Mutations in a nanobody designed against a DUF4325 domain-containing protein

The target was a DUF4325 domain-containing protein from Hyphomicrobiales, or possibly one domain of it.

Target sequence: MTALSAHTGSLPKRNSAIDQVDVGRDFSKTTGGRYRKLGPFSGEQFRQEWLVPKMKSAIETGERFRVRIDTVSRSYQPSFLDEAFAGLVRDEGFSKPDVQRLLVIVSDEPRFQKYKALAESYINSVN

Starting nanobody, numbered sequentially along the chain: QVKLQESGGGLVQPGESLTLSCAVSVRDFIVPTMGWYRQAPGKQREMVASITRNGKTTYLDSVKGRFTVSRDNTKNTVKLQMNSLKPEDTAIYYCNAQIRLEDGAEAYWGQGTQVTVSS

Predicted structure:
Amino acid sequence: MTALSAHTGSLPKRNSAIDQVDVGRDFSKTTGGRYRKLGPFSGEQFRQEWLVPKMKSAIETGERFRVRIDTVSRSYQPSFLDEAFAGLVRDEGFSKPDVQRLLVIVSDEPRFQKYKALAESYINSVN
Amino acid sequence: QVKLQESGGGLVQPGESLTLSCAVSVRDFIVPTMGWYRQAPGKQREMVASITRNGKTTYLDSVKGRFTVSRDNTKNTVKLQMNSLKPEDTAIYYCNAQIRLEDGAEAYWGQGTQVTVSS
Repeated sequence: MTALSAHTGSLPKRNSAIDQVDVGRDFSKTTGGRYRKLGPFSGEQFRQEWLVPKMKSAIETGERFRVRIDTVSRSYQPSFLDEAFAGLVRDEGFSKPDVQRLLVIVSDEPRFQKYKALAESYINSVN
Repeated sequence: QVKLQESGGGLVQPGESLTLSCAVSVRDFIVPTMGWYRQAPGKQREMVASITRNGKTTYLDSVKGRFTVSRDNTKNTVKLQMNSLKPEDTAIYYCNAQIRLEDGAEAYWGQGTQVTVSS
């Protein structure tokens, strides 16, 4: 492991030192859709509040950070994943190579592996 | 038990101002995001303004420059200053709070307060 976990935005409960961002524990167990204007816990909100600060830190240090996605209580909307992850390249101006190199999407639960793959495909597909 | 109570709605003339206020009754929980949604008859509910615990704000484009959201983190109170009101601002305004439980956050809603801007 190349990075130490920070307790950014987490409750005082024990958090994994391995995962720098944990969607279900840090953000919401019931993630929403694409944009803030559509409702709470959107991909736009997650990107802006959690992923962007971590990307900036990762670029400065050269160290990867892990985003655990298998801790939510229901399915992700594809639009959430697209806005959160591909939006780093499309809307925040990070380069695709930097996002691919520095951001590691993690799922140990088999039924969430498809969401990891989908998010990665969205990043790869940004022109 | 989490309770959200809105106040400050009413009937006003175009160009006038209103201040909405919402108090969030919560103990020992962090409230990362608070804000306001509105719903006009026959329309979907839409976000009007939100403010994070560290003061970052987001606004619906049509209210930028006229509405200002603010919060008091000690009292868990959010306010919406609504200036230069227009008839299209007529709606039920709902307070919203994202409250961090032991794991993750959940969204809580007030019952709404009516804002009517006469034509």

Nothing was measured, and every structure and outcome below is a computed prediction.

The first variant combined Leu101 to Asp with Asp103 to Asn, both in the binder's CDR3. Leu101 had only grazed target Leu11, while Asp103 had rested against target Lys29. If tested, the pair should come out behind the starting design, which stayed the current lead. The variant could not be placed reliably on the target, and the effects of the two mutations could not be separated.

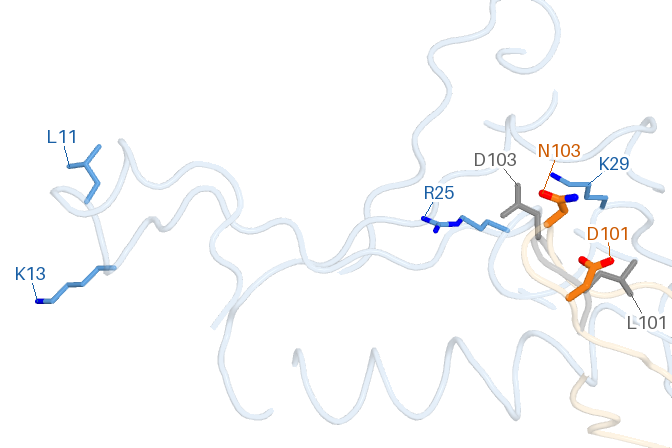
Binder mutations Leu101 to Asp and Asp103 to Asn near target Leu11, Lys13, Arg25 and Lys29, with old side chains in gray, new ones in orange and target residues in blue. The close-ups each come from a single predicted structure, whose polar contacts are dashed; the discussion ignores those that don't recur across predictions.

Ala107 to Phe changed a CDR3 residue that lay against Pro40 and Phe41 in a target loop. Relative to the current lead, it was predicted to disfavor complex formation and was dropped. No dependable complex emerged. A methyl group already in contact with two rings may have left too little room for a phenyl group.

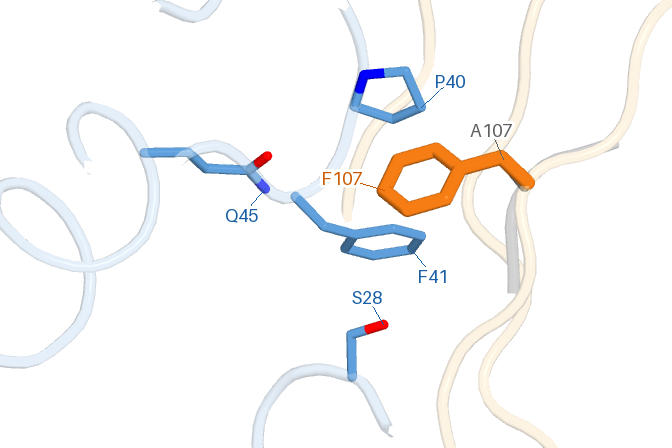
Binder Ala107 to Phe, laid onto the earlier design's pose, with target Ser28, Pro40, Phe41 and Gln45.

Arg100 to Tyr replaced a CDR3 side chain that hydrogen bonded to the backbone of target Arg25 and Asp26 and leaned on Asp26. In the model, the variant behaved as a compromised binder and was set aside. Its position on the target was uncertain. A rigid, neutral ring was probably a poor substitute for a flexible, positive side chain reaching toward backbone carbonyls.

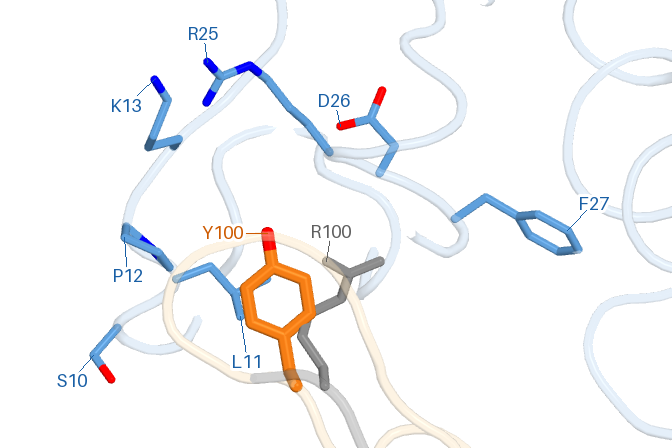
Binder Arg100 to Tyr, with target residues including Arg25, Asp26 and Phe27.

Gly104 to Trp altered a CDR3 residue whose backbone hydrogen bonded to that of target Arg25. The computed binding call was a loss, and glycine was kept. No clear binding arrangement was found. Glycine permits close backbone approaches and unusual turns, either of which a bulky indole could have disrupted.

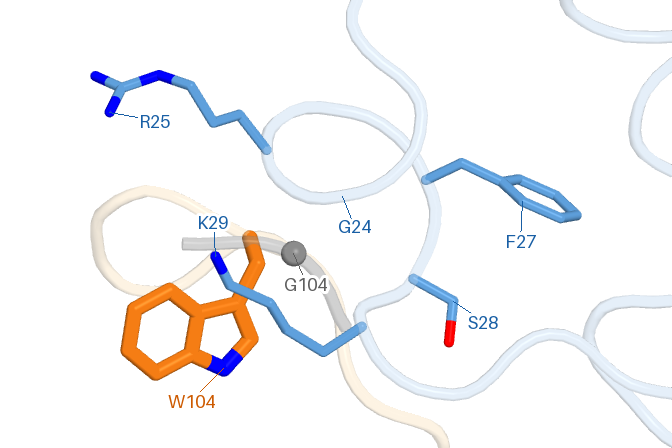
Binder Gly104 to Trp, with target Gly24, Arg25, Phe27, Ser28 and Lys29.

Asp103 to Leu put a hydrocarbon side chain where the binder's acid had met target Lys29. Affinity was expected to decrease, so the lead did not change. The modelled complex was too uncertain to read, but removing a negative charge beside a lysine was a plausible cause.

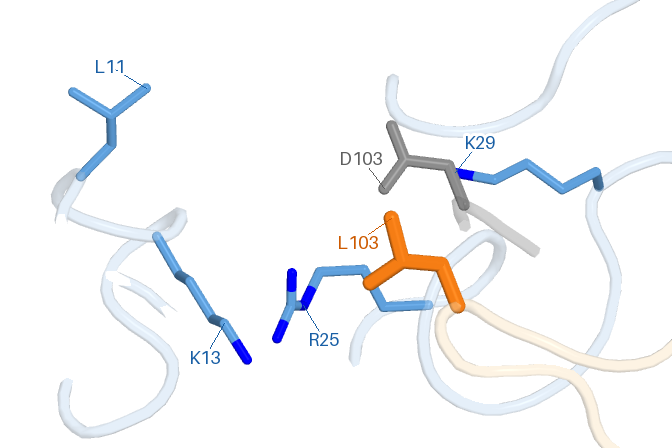
Binder Asp103 to Leu, with target Leu11, Lys13, Arg25 and Lys29.

Asp103 to Gln offered target Lys29 a longer, neutral amide in place of the same acid. The prediction was that it would come out behind the current lead, and it was not kept. Again no trustworthy placement resulted. Hydrogen bonding ability alone apparently did not make up for the charge.

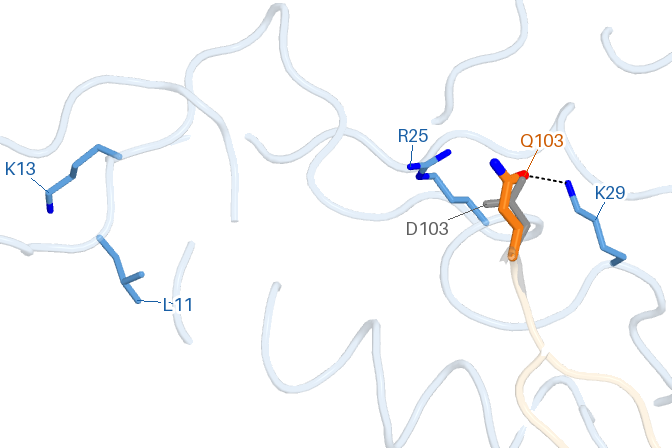
Binder Asp103 to Gln, with target Leu11, Lys13, Arg25 and Lys29.

Asp103 to Trp was paired with Glu106 to Thr, also in CDR3. The aspartate had contacted target Lys29, and the glutamate had brushed target Thr30 and Phe41. Together the mutations seemed to disfavor complex formation in the model, and neither was retained. The binder found no well-defined position. Two acids had been removed at once, so neither change could be blamed alone.

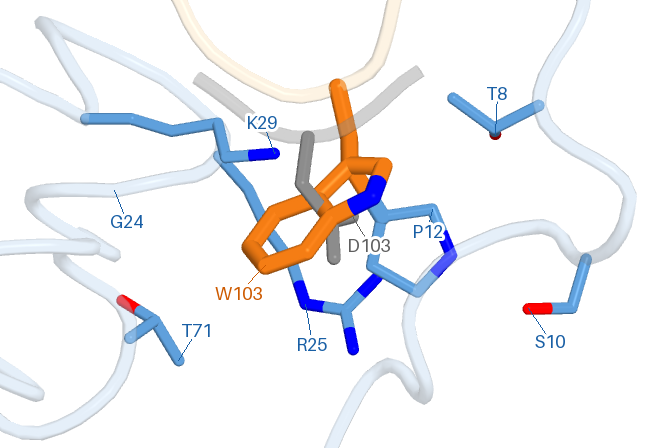
Binder Asp103 to Trp from the double variant, with target residues including Gly24, Arg25 and Lys29.

Asp103 to Pro exchanged the binder's contact with target Lys29 for a ring that constrains the backbone. The variant was modelled as a poorer binder and was discarded. Its contacts could not be assigned with confidence. Proline might have distorted CDR3, although the missing charge was the simpler explanation, being shared by every replacement so far.

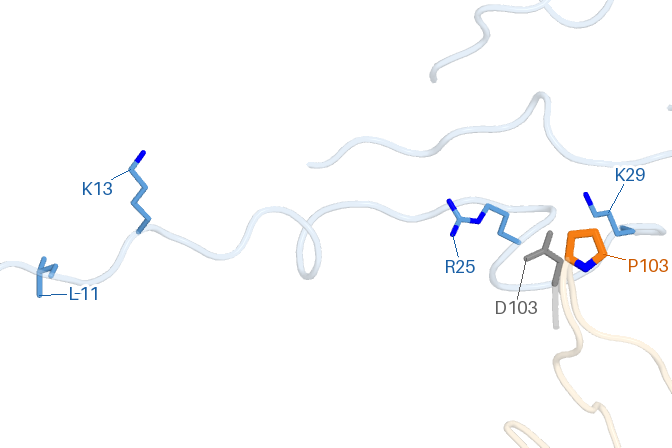
Binder Asp103 to Pro, with target Leu11, Lys13, Arg25 and Lys29.

Glu106 to Thr was then run alone, shortening the binder side chain that had skimmed target Thr30 and Phe41. The predicted binding call was a loss, leaving the lead as it was. No reliable complex formed. Such faint original contacts did not explain the result, though the glutamate may have supported the loop's shape or overall charge.

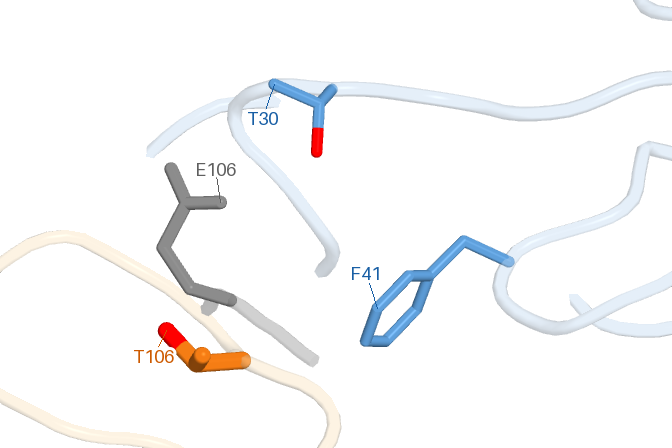
Binder Glu106 to Thr, with target Thr30 and Phe41.

Leu101 to Asp was also run alone, at the binder position that had just reached target Leu11. The model indicated that affinity would probably decrease, and leucine stayed. The placement was again unreliable. The marginal contact offered little explanation, but the result suggested that extra negative charge was not useful everywhere in CDR3.

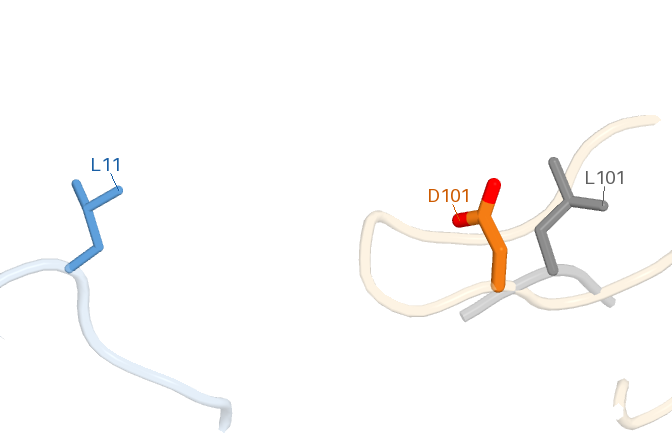
Binder Leu101 to Asp, with target Leu11.

Thr52 to His changed a CDR2 residue that had made only glancing contact with Glu49, on a target helix. If tested, this variant should come out far ahead of the starting design, and it became the current lead. His52 sat against Glu49. The larger, polar ring probably filled a gap that threonine could not span. Histidine suits an acidic neighbor, although no hydrogen bond or salt bridge was seen between them.

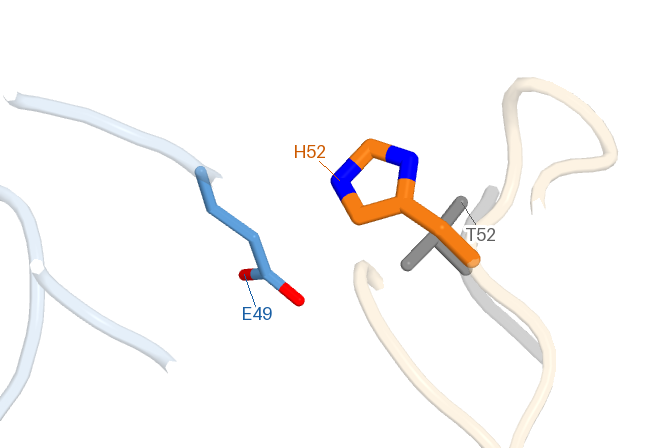
Binder Thr52 to His, with target Glu49.

Arg100 to Lys and Asp103 to Glu were added together to the His52 design. In that lead's model the CDR3 contacts had shifted: Arg100 only grazed target Arg25 and Asp26, and Asp103 lay against Arg25. The pair was predicted to favor complex formation and was carried forward as the current lead. Lys100 remained in light contact with the same residues, while Glu103 kept the contact with Arg25 and formed salt bridges to both Arg25 and Lys29. Glutamate's extra methylene plausibly brought the charge within reach of both, though the paired test could not apportion the gain.

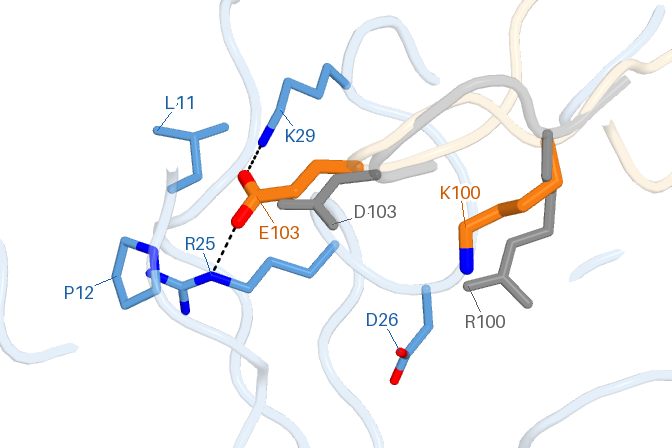
Binder Arg100 to Lys and Asp103 to Glu, with target residues including Arg25, Asp26 and Lys29.

Lys100 to Arg was combined with Glu103 to Tyr. The binder's lysine had lightly touched target Arg25 and Asp26, and its glutamate had made the salt bridges to Arg25 and Lys29. In the prediction, the variant behaved as a severely compromised binder and was rejected. Arg100 hydrogen bonded to the backbone of Asp26 and Tyr103 still lay along Arg25, but the salt bridges were gone. Their loss was the likely cause, although both positions had changed.

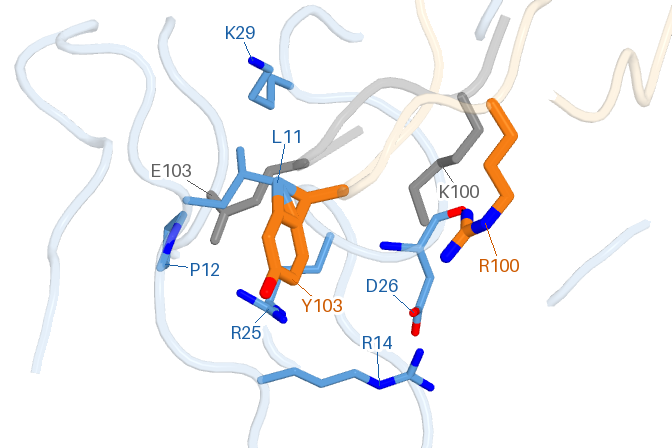
Binder Lys100 to Arg and Glu103 to Tyr, with target residues including Arg25, Asp26 and Lys29.

Glu103 to Ala changed only the binder side chain that leaned on target Arg25 and paired with it and Lys29. The computed binding call was a large loss, and glutamate was retained. Ala103 made just faint contact with target Gly24, Arg25 and Lys29. This isolated the glutamate's importance and, with the earlier replacements, supported the inference that this basic patch needed an acidic partner.

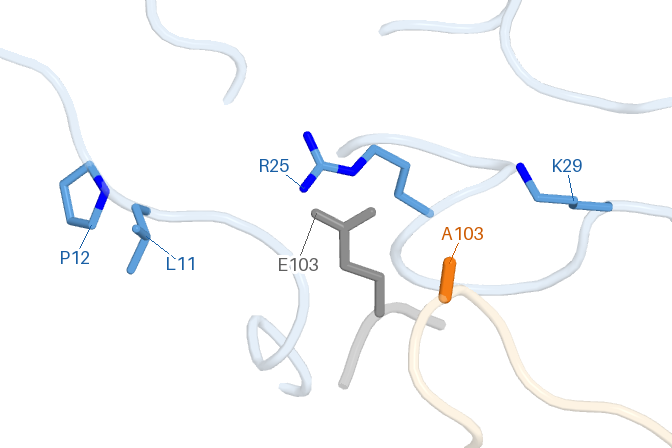
Binder Glu103 to Ala, with target Leu11, Pro12, Arg25 and Lys29.

Thr58 to Trp enlarged a CDR2 residue that had rested on target Arg36. Affinity was expected to increase, and the variant became the current lead, keeping His52, Lys100 and Glu103. Trp58 lay against both Arg36 and target Gln48 and hydrogen bonded to Gln48. Binder framework residue Leu60 also came into contact with target Lys37. The indole probably suited this site because it offered a broad face to the arginine and a hydrogen bond donor to the glutamine.

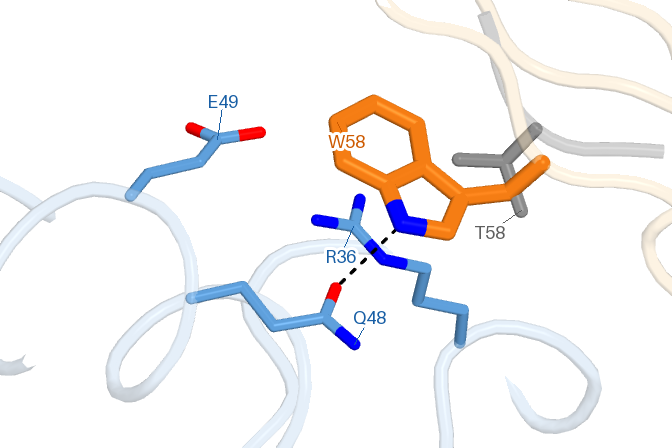
Binder Thr58 to Trp, with target Arg36, Gln48 and Glu49.

Arg53 to Leu changed a CDR2 residue with no persistent contact to the target. The prediction put it about level with the current lead, and it was not adopted. Leu53 did not engage the target either. Elsewhere, binder Gln98 picked up a contact with target Pro40, without evident benefit. Position 53 probably lay outside the working interface.

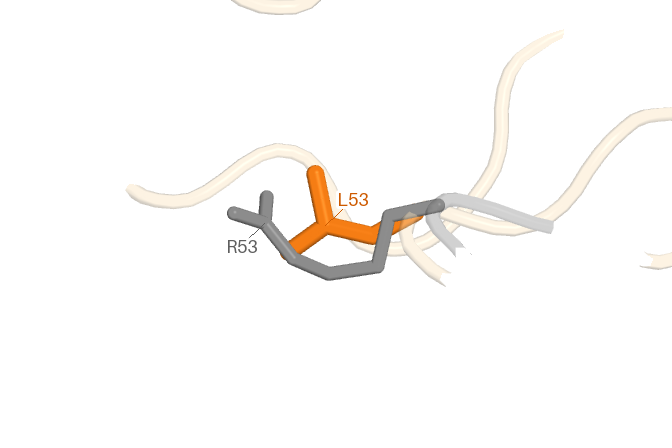
Binder Arg53 to Leu, with no target residue close enough to be drawn.

Glu106 to Phe replaced the CDR3 acid that, in the current lead, only brushed target Phe41. The mutation was predicted to strongly disfavor complex formation and was dropped. Phe106 merely skimmed target Lys29 and Phe41. Meanwhile, binder Lys100 lost a hydrogen bond that it had made to the backbone of target Arg25 in the Trp58 lead, and binder Glu103 lost both its packing and its salt bridge with Arg25. Since threonine had also fared poorly here, the glutamate may have helped hold CDR3 in position for its neighbors.

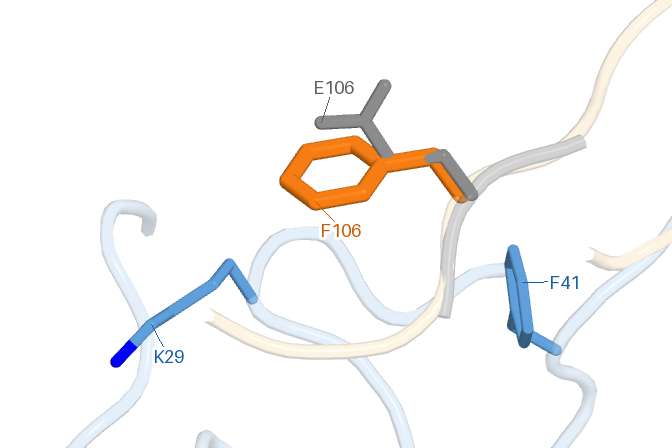
Binder Glu106 to Phe, with target Lys29 and Phe41.

Glu102 to Arg reversed the charge of a CDR3 residue that had no lasting contact with the target. The variant was modelled as a binder roughly equivalent to the current lead, which was kept. Arg102 also stayed clear of the target, which probably explained why the reversal mattered so little.

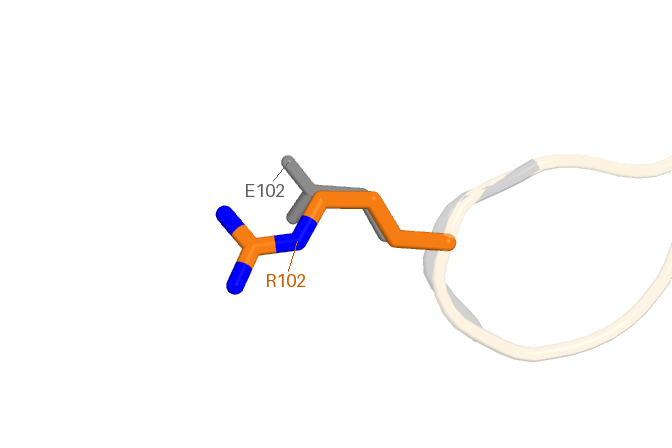
Binder Glu102 to Arg, with no target residue close enough to be drawn.

The best design overall carried Thr52 to His, Thr58 to Trp, Arg100 to Lys and Asp103 to Glu. It was predicted to bind far better than the starting nanobody, and its interface was modelled with confidence.

Final sequence: QVKLQESGGGLVQPGESLTLSCAVSVRDFIVPTMGWYRQAPGKQREMVASIHRNGKTWYLDSVKGRFTVSRDNTKNTVKLQMNSLKPEDTAIYYCNAQIKLEEGAEAYWGQGTQVTVSS

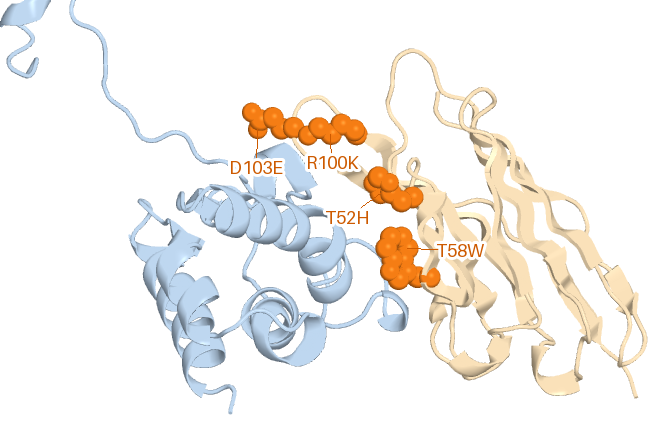
The whole final complex, with the target in pale blue, the binder in pale orange and the side chains that differ from the start as orange spheres.

The predictions favored an acid at binder position 103, with glutamate reaching both target Arg25 and Lys29. Around it, they favored a flexible, basic residue at 100 and glycine at 104, both hydrogen bonding to the Arg25 backbone, although lysine was never compared with arginine in isolation. In CDR2 they favored larger rings with polar groups: histidine at 52 against target Glu49, and tryptophan at 58 across target Arg36 and Gln48.

The rest of the modelled interface centered on the target's Gly39, Pro40 and Phe41 loop, covered by binder Tyr37, Gln98, Ala105, Ala107 and Trp109. Binder Gln98 also hydrogen bonded to target Gln45, Ala105 made a backbone hydrogen bond to target Phe27, and binder Met47 and Leu60 met target Lys37. Of these positions only 107 was varied, and small alanine was preferred to phenylalanine.

The predictions argued against neutral residues at binder position 103, aromatic side chains at 100, 104 or 107, and aspartate at 101. They also argued against replacing Glu106, despite its slight direct contact. The mutations tried at binder positions 53 and 102, away from the target, made little predicted difference.